Mutating a nanobody against a tetratricopeptide repeat protein

The target is a tetratricopeptide repeat protein: MYQESLKISKELGDRSGIVRTLWQMGQIFQEKGNYKEALRCYHNASAIFYELDLPYKDLAGRLIAALKEEIGDALFDKYYEEVTADE

The starting nanobody, numbered sequentially along the chain, is: QVQLVQSGGGLVQAGGSLRLSCAASVRSFGLIPVGWYRQAPGKQRELVADIAGSSNTRYADSGKGRFTISRDNAKNTVYLQMNRLKPEDTAVYYCHAVDPALDEPEAWGQGTQVTVSS

Predicted starting complex, target first:
């Protein structure tokens, strides 16, 4: 039990570094107009924020909502389906 | 770490206008959400407006229709244009950004006093 909890905490620590990279990449993709890959980055970062119970869940949701407004519902829904298909 | 430097503000008569600026001193904001908050004496800090992405804006009811938030990424700057100011808008205004990619994700500007005389 304790050994498993420590193991999970180590994995969560590694995922924290991954989420920081995803966050940075998502902003770069969005700035360059690659909205599908921006969404992928933000979606994956959001999942990690939720998994780690970090206080950035609302921030990620805000960027995803902003992206939806920028590209429109139809294109957003298409990209969202494509991004989540590999999960 | 992001350092936020504010400018603008000051004393203005009711009905007047001010533009507040919030610049990132060391790095581009990118498209991260940036917000303006205000705090009047004896009150809690409250959101005034924020912007996410290039144009996704939100406004608190207190400034809706009078305030406009915008960003200029070429200048690493977010603006709050405040029109038709009222004495009730008197407060210290703070810009705020959160970037989870940083060791210290949260950054606040130093604060800018806005005083609206009747």
């Amino acid at each position: 039990m304790y050994q498993e909890s420590l193991k999970i905490s180590k994995e969560l620590g590694d995922r924290s570094g991954i989420v920081r990279t995803l966050w940075q990449m998502g902003q770069i993709f969005q700035e360059k107009g690659n909205y599908k890959e921006a969404l992928r980055c933000y979606h994956n970062a959001s999942a990690i924020f939720y998994e780690l119970d970090l206080p950035y869940k609302d921030l990620a949701g805000r960027l995803i909502a902003a992206l939806k407004e920028e590209i429109g519902d139809a294109l957003f829904d298409k990209y969202y389906e494509e991004v989540t298909a590999d999960e | 770490q992001v350092q936020l430097v504010q400018s603008g503000g000051g004393l203005v008569q009711a009905g007047g206008s001010l533009r507040l600026s919030c610049a990132a001193s060391v790095r581009s904001f990118g498209l991260i959400p940036v917000g303006w908050y205000r705090q009047a004496p004896g009150k809690q800090r409250e959101l005034v407006a924020d912007i996410a992405g290039s144009s996704n804006t939100r406004y608190a009811d207190s400034g809706k229709g009078r305030f406009t938030i915008s960003r200029d990424n070429a200048k690493n700057t977010v603006y709050l244009q405040m029109n038709r100011l009222k004495p009730e808008d008197t407060a210290v205004y703070y810009c705020h950004a959160v970037d989870p990619a940083l060791d210290e994700p949260e950054a606040w500007g130093q604060g800018t006093q806005v005083t609206v005389s009747s």

All structures and effects on binding described here are computed, not measured.

The first candidate, Ile51Leu/Val98Gly, ranks far lower than the starting design and cannot be placed reliably on the target. Binder Ile51 in CDR2 only grazes target Arg62, whereas Val98 in CDR3 rests against target Tyr56 and Leu59. Glycine removes that hydrophobic side chain and loosens the loop, making it the likelier cause. The start remains the working design, which changes only when a candidate outranks it.

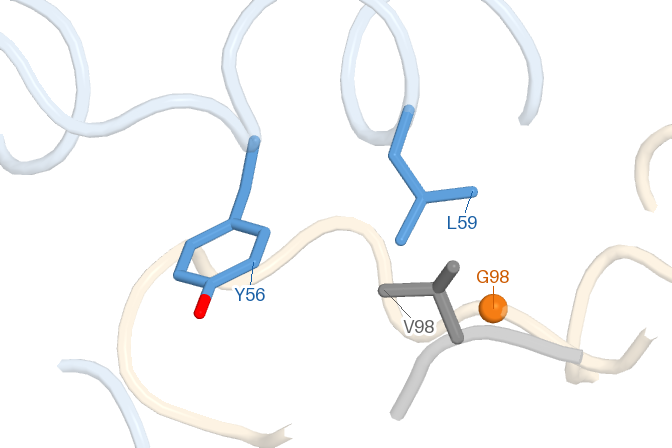
Val98Gly is overlaid on the earlier pose by target Tyr56 and Leu59, with the old side chain gray, the new residue orange and target residues blue. The close-ups each come from a single predicted structure, whose polar contacts are dashed; only those that persist from model to model count as bonds in the text.

With Val34Leu/Pro100Leu, predicted affinity is much higher. Binder position 34 in CDR1 has no stable target contact before or after. In CDR3, Leu100 keeps proline's contacts with target Trp23, Phe49 and Tyr56 and trades Leu59 for Ala60. The longer side chain may fill this aromatic patch better, although its effect is not isolated. Elsewhere, binder Arg27 gains a salt bridge to target Glu31, and binder Leu31 and Asp99 engage target Gln27. Both mutations enter the working design.

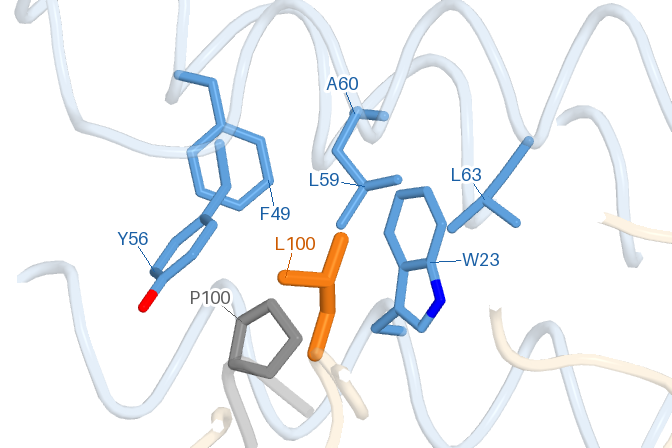
Pro100Leu is shown among target Trp23, Phe49, Tyr56, Leu59, Ala60 and Leu63.

Computed binding goes down sharply for Arg27Tyr/Leu102Met. Neutral tyrosine in CDR1 cannot keep the salt bridge to target Glu31, and methionine in CDR3 loses a faint contact with target Arg20. The binder shifts, its Leu31 leaving target Gln30 and Glu31 and its Ser55 losing a hydrogen bond to target Glu69. The missing charge pair is a plausible cause.

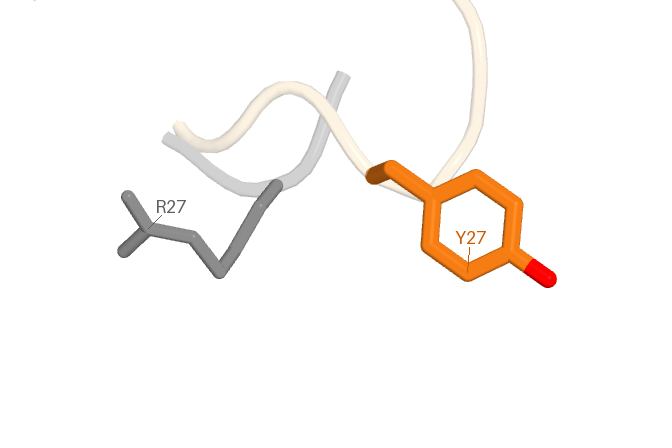
Arg27Tyr is shown with the old binder overlaid on the new pose.

Ser55Tyr/Pro105Val is expected to reduce affinity. Binder Ser55 in CDR2 hydrogen-bonds to target Glu69, while tyrosine merely lies against it. Valine in CDR3 preserves proline's contact with target Tyr56. A small hydroxyl side chain may suit the carboxylate better than a ring does, though losing proline's rigidity could also matter.

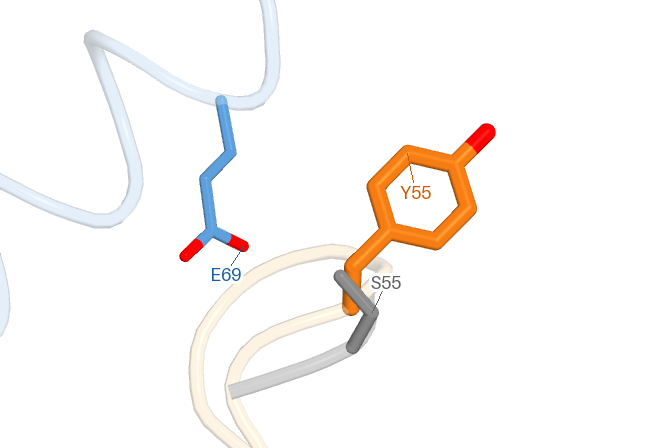
Ser55Tyr is shown beside target Glu69.

Asn56Leu/Leu102Ile ranks lower than the working design. In CDR2, leucine keeps the backbone hydrogen bond to target Arg62 but replaces asparagine's side-chain bonds to Arg62 and Glu69 with packing against Arg62, Ala65 and Ala66. Binder residue 102 still only brushes target Arg20. The lost polar bonds seem to outweigh the gains, which include binder Ser28 bonding to target Gln27.

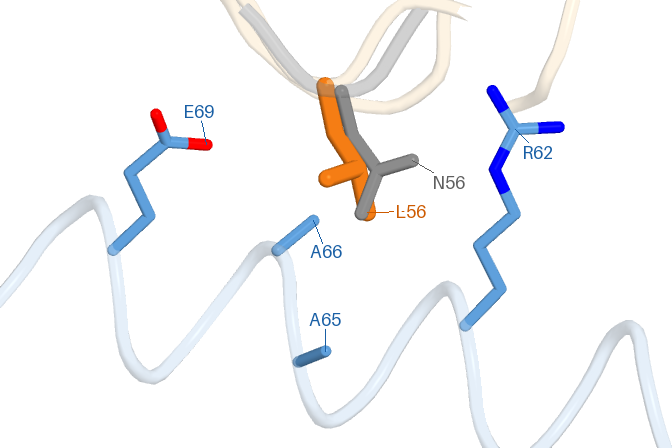
Asn56Leu is shown with target Arg62, Ala65, Ala66 and Glu69.

For Arg58Lys/Leu102Tyr, predicted affinity is lower. Lysine in CDR2 leaves a positive charge near target Arg62 while giving up arginine's packing against it, so it probably sacrifices a contact without relieving the repulsion. Binder Tyr102, like leucine, hardly reaches target Arg20.

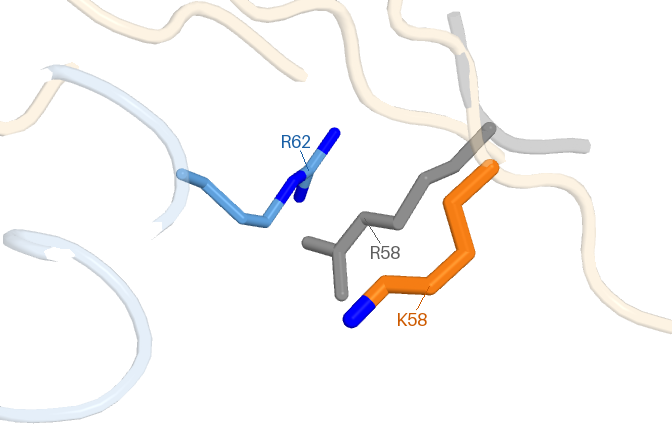
Arg58Lys is shown next to target Arg62.

Ala101Phe/Leu102Pro ranks far lower, with no dependable model of the complex. In the working design, Ala101 in CDR3 sits against target Gln24 and binder Leu102 skims target Arg20. Phenylalanine may be too bulky here and proline may distort the loop, but there are no new contacts to test either idea.

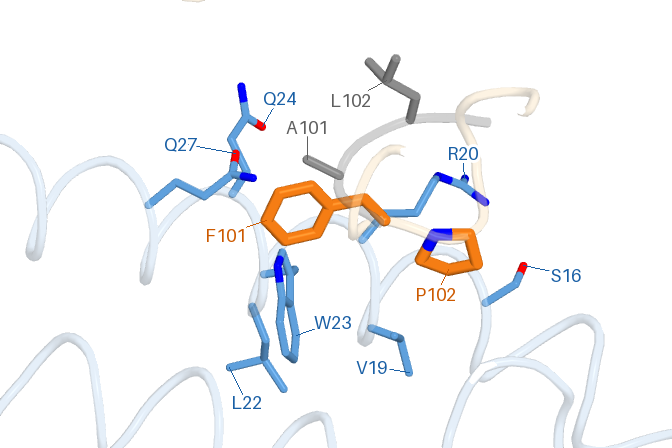
Ala101Phe/Leu102Pro is overlaid on the earlier pose near target Arg20, Trp23, Gln24 and Gln27.

Ser28Asp/Leu31Met, both in CDR1, is expected to reduce affinity greatly. Binder residue 28 exchanges a hydrogen bond to target Glu31 for a salt bridge to target Arg20. Binder residue 31 stays on target Gln27 but moves from Gln30 and Glu31 to Trp23 and Gln24. In the shifted pose, binder Arg27 and Ser55 lose their bonds to target Glu31 and Glu69. Repulsion between the new aspartate and target Glu31 could drive the move, and the new salt bridge apparently does not compensate.

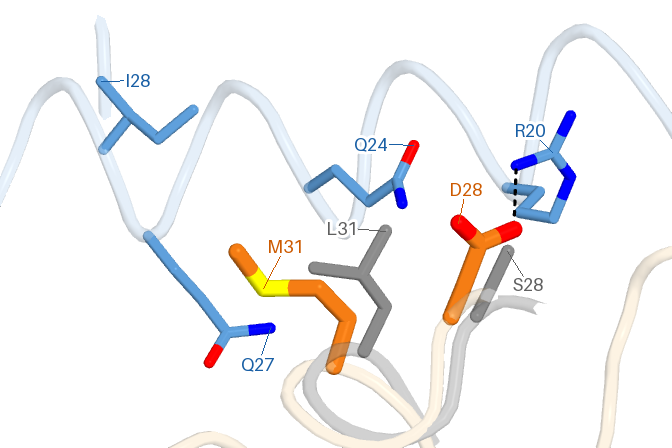
Ser28Asp/Leu31Met is shown in the new pose, old binder overlaid, with target Arg20, Gln24, Gln27 and Ile28.

With Arg27Tyr/Ala101Phe, computed binding goes down steeply, and the binder's placement becomes uncertain. The pair removes the charged partner of target Glu31 and puts a large ring where alanine meets target Gln24. Each mutation has already appeared in a much lower-ranking pair, but neither is tested alone.

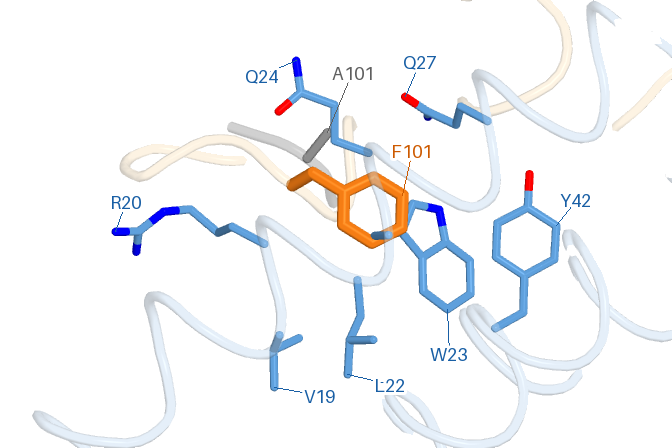
Ala101Phe is overlaid on the earlier pose near target Arg20, Trp23, Gln24 and Tyr42.

Arg27Glu/Asp99Gly has much lower predicted affinity. Reversing the charge ends the salt bridge to target Glu31, while glycine in CDR3 loses the hydrogen bond to target Gln27 and only grazes Tyr56. The binder settles differently, with its CDR1 backbone bonding to target Trp23 and Gln24. The two original polar links may help set its orientation.

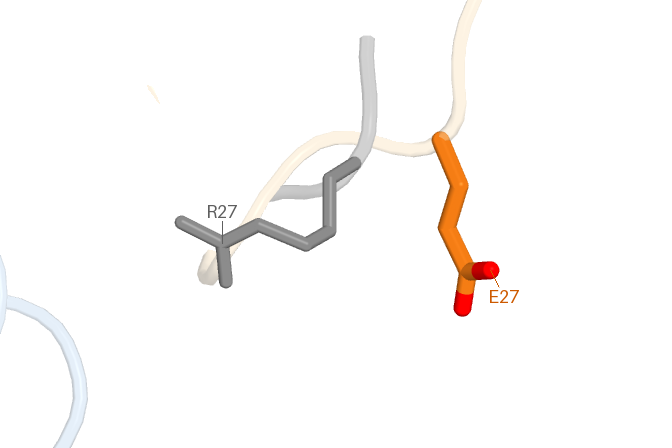
Arg27Glu is shown with the old binder superimposed on the new pose.

The candidate Leu31Trp/Ala101Gln ranks lower. Tryptophan gives up leucine's contacts with target Gln30 and Glu31, lies against Gln24, Gln27 and Ile28, and makes backbone hydrogen bonds to Trp23 and Gln27. Glutamine trades alanine's packing against target Gln24 for glancing contacts. The larger side chains may force the accompanying shift, which breaks the bonds from binder Arg27 and Ser55 to target Glu31 and Glu69.

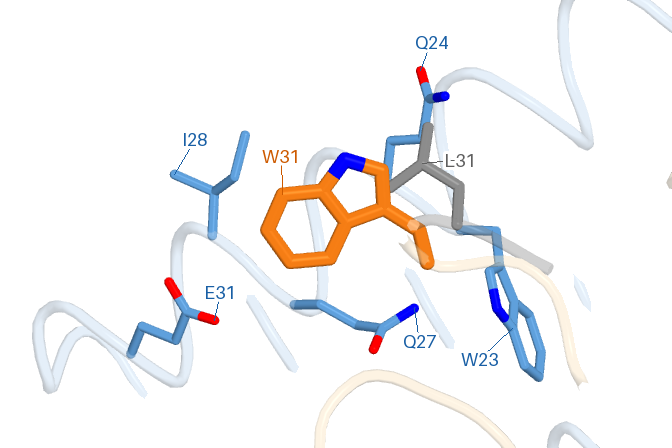
Leu31Trp is shown in the new pose, old binder overlaid, with target Trp23, Gln24, Gln27, Ile28 and Glu31.

Gly30Ser/Pro33Leu, both in CDR1, is expected to enhance affinity. Binder position 30 has no lasting target contact in either form, and Leu33 keeps proline's contact with target Leu59 but not Leu63. Binder Leu100 picks up target Leu63, while binder Asn56 loses its side-chain bond to target Glu69. These exchanges do not clearly explain the gain, which may reflect a change in loop shape. Both mutations join the working design.

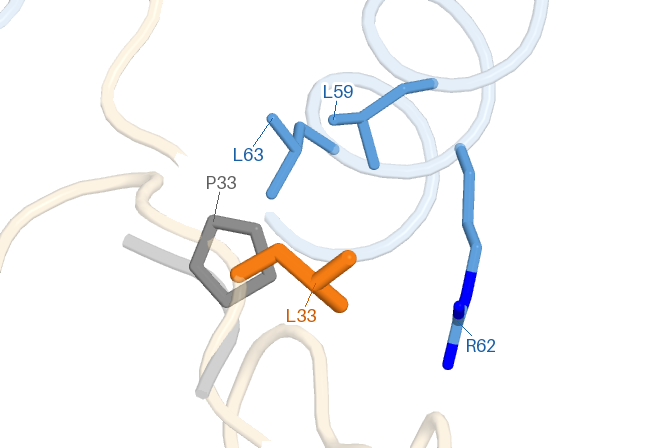
Pro33Leu is shown with target Leu59, Arg62 and Leu63.

Phe29His/Pro105Leu ranks far below the new working design. Histidine in CDR1 brushes target Gln24, where phenylalanine has no stable contact, and binder residue 105 moves from target Tyr56 to Pro55. The pose changes, separating binder Ser55, Val98 and Asp99 from target Glu69, Leu59 and Gln27, respectively. Together with the earlier valine result, this suggests that Pro105 helps hold CDR3 in shape.

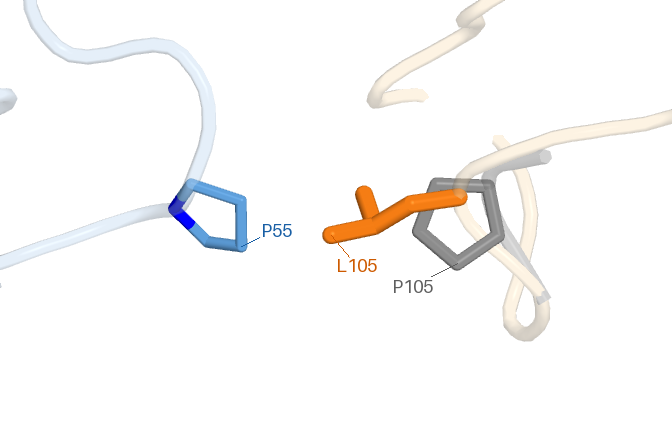
Pro105Leu is shown in the new pose, old binder overlaid, beside target Pro55.

Computed binding is essentially unchanged by Ser54Ala/Leu102Phe. In CDR2, alanine makes a backbone hydrogen bond to target Glu69, which serine only skims, and binder Phe102 stays at the fringe of target Arg20. Binder Leu31 gains target Ile64 as binder Leu100 loses target Leu63. The mutations may be tolerated or may offset each other, and neither is kept.

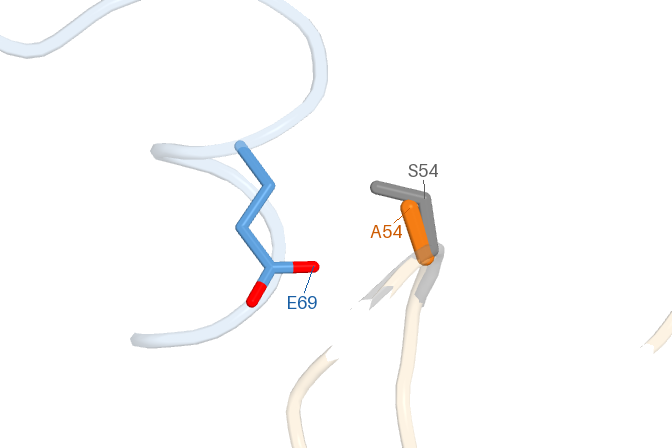
Ser54Ala is shown beside target Glu69.

For Ser54His/Asn56Tyr, predicted affinity is far lower, and no reliable pose emerges. In the working design, Ser54 lightly touches target Glu69, while binder Asn56 bonds to target Arg62 and Glu69 through its backbone and to Arg62 through its side chain. Two rings may crowd this turn, and tyrosine, like leucine earlier, removes the side-chain amide.

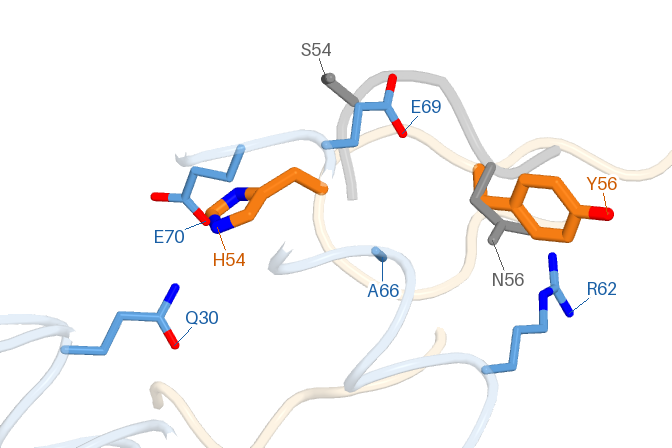
Ser54His/Asn56Tyr is overlaid on the earlier pose near target Gln30, Arg62, Ala66, Glu69 and Glu70.

Arg27Leu/Ser55Val is expected to reduce affinity substantially. Valine keeps the backbone bond to target Glu69 but replaces serine's hydroxyl bond with nonpolar contact, echoing the tyrosine result. Binder Arg27 only grazes target Gln24 and Glu31 in this working design, and leucine makes no stable contact. The lost hydroxyl is a plausible cause, perhaps along with arginine's longer-range attraction.

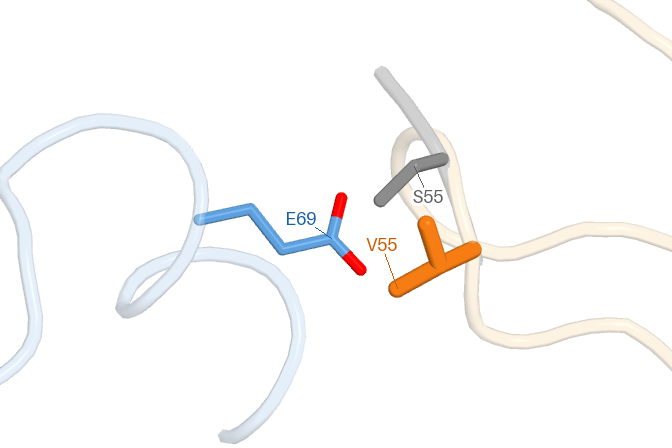
Ser55Val is shown next to target Glu69.

With Ala52Thr/Ala101Ser, computed binding goes down markedly. Threonine in CDR2 keeps target Arg62 and adds Ala66, while serine keeps target Gln24, adds Trp23 and hydrogen-bonds to Gln27. However, binder Ser55 loses its hydrogen bond to target Glu69 and binder Val98 leaves target Tyr56. Even modest growth at these alanines may disturb contacts worth more than those it creates.

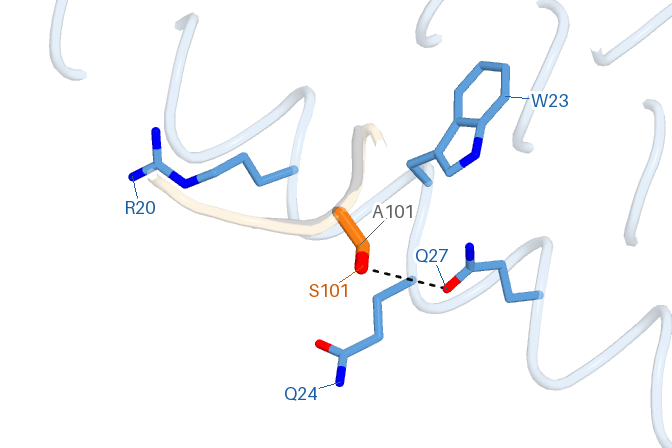
Ala101Ser is shown with target Arg20, Trp23, Gln24 and Gln27.

The best design overall carries Gly30Ser/Pro33Leu/Val34Leu/Pro100Leu, ranks far higher than the start and has a confidently predicted interface: QVQLVQSGGGLVQAGGSLRLSCAASVRSFSLILLGWYRQAPGKQRELVADIAGSSNTRYADSGKGRFTISRDNAKNTVYLQMNRLKPEDTAVYYCHAVDLALDEPEAWGQGTQVTVSS

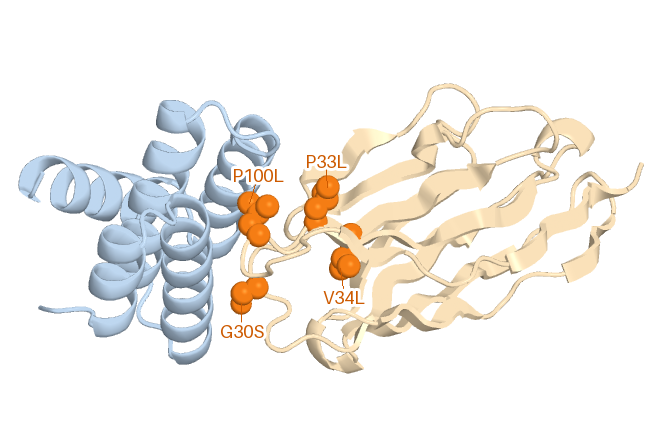
The final complex is shown with the target pale blue, the binder pale orange and the side chains that differ from the start as orange spheres.

For this target, the predictions favor aliphatic side chains at the center of the interface. Binder Leu100 lies among target Trp23, Phe49, Tyr56, Leu59, Ala60 and Leu63, supported by binder Leu33, Val98 and Pro105, with binder Leu31 against target Gln30. Around this center they favor matched polar partners: binder Asp50 and Asn56 for target Arg62, the hydroxyl of binder Ser55 for target Glu69, and binder Asp99, Asp103 and Glu106 for target Gln27, Arg20 and Tyr56, respectively. The roles of binder Asp50, Asp103 and Glu106 rest on modelled contacts alone.

On the binder, the predictions favor keeping Arg27, Arg58 and the small alanines at 52 and 101. They disfavor glycine at 98 or 99, an acid at 28, methionine or tryptophan at 31, hydrophobic or aromatic replacements at 55 and 56, and loss of proline at 105. Because every mutation comes in a pair, these preferences are inferences. Across the candidates, new contacts bought by shifting the whole binder consistently come with lower predicted affinity.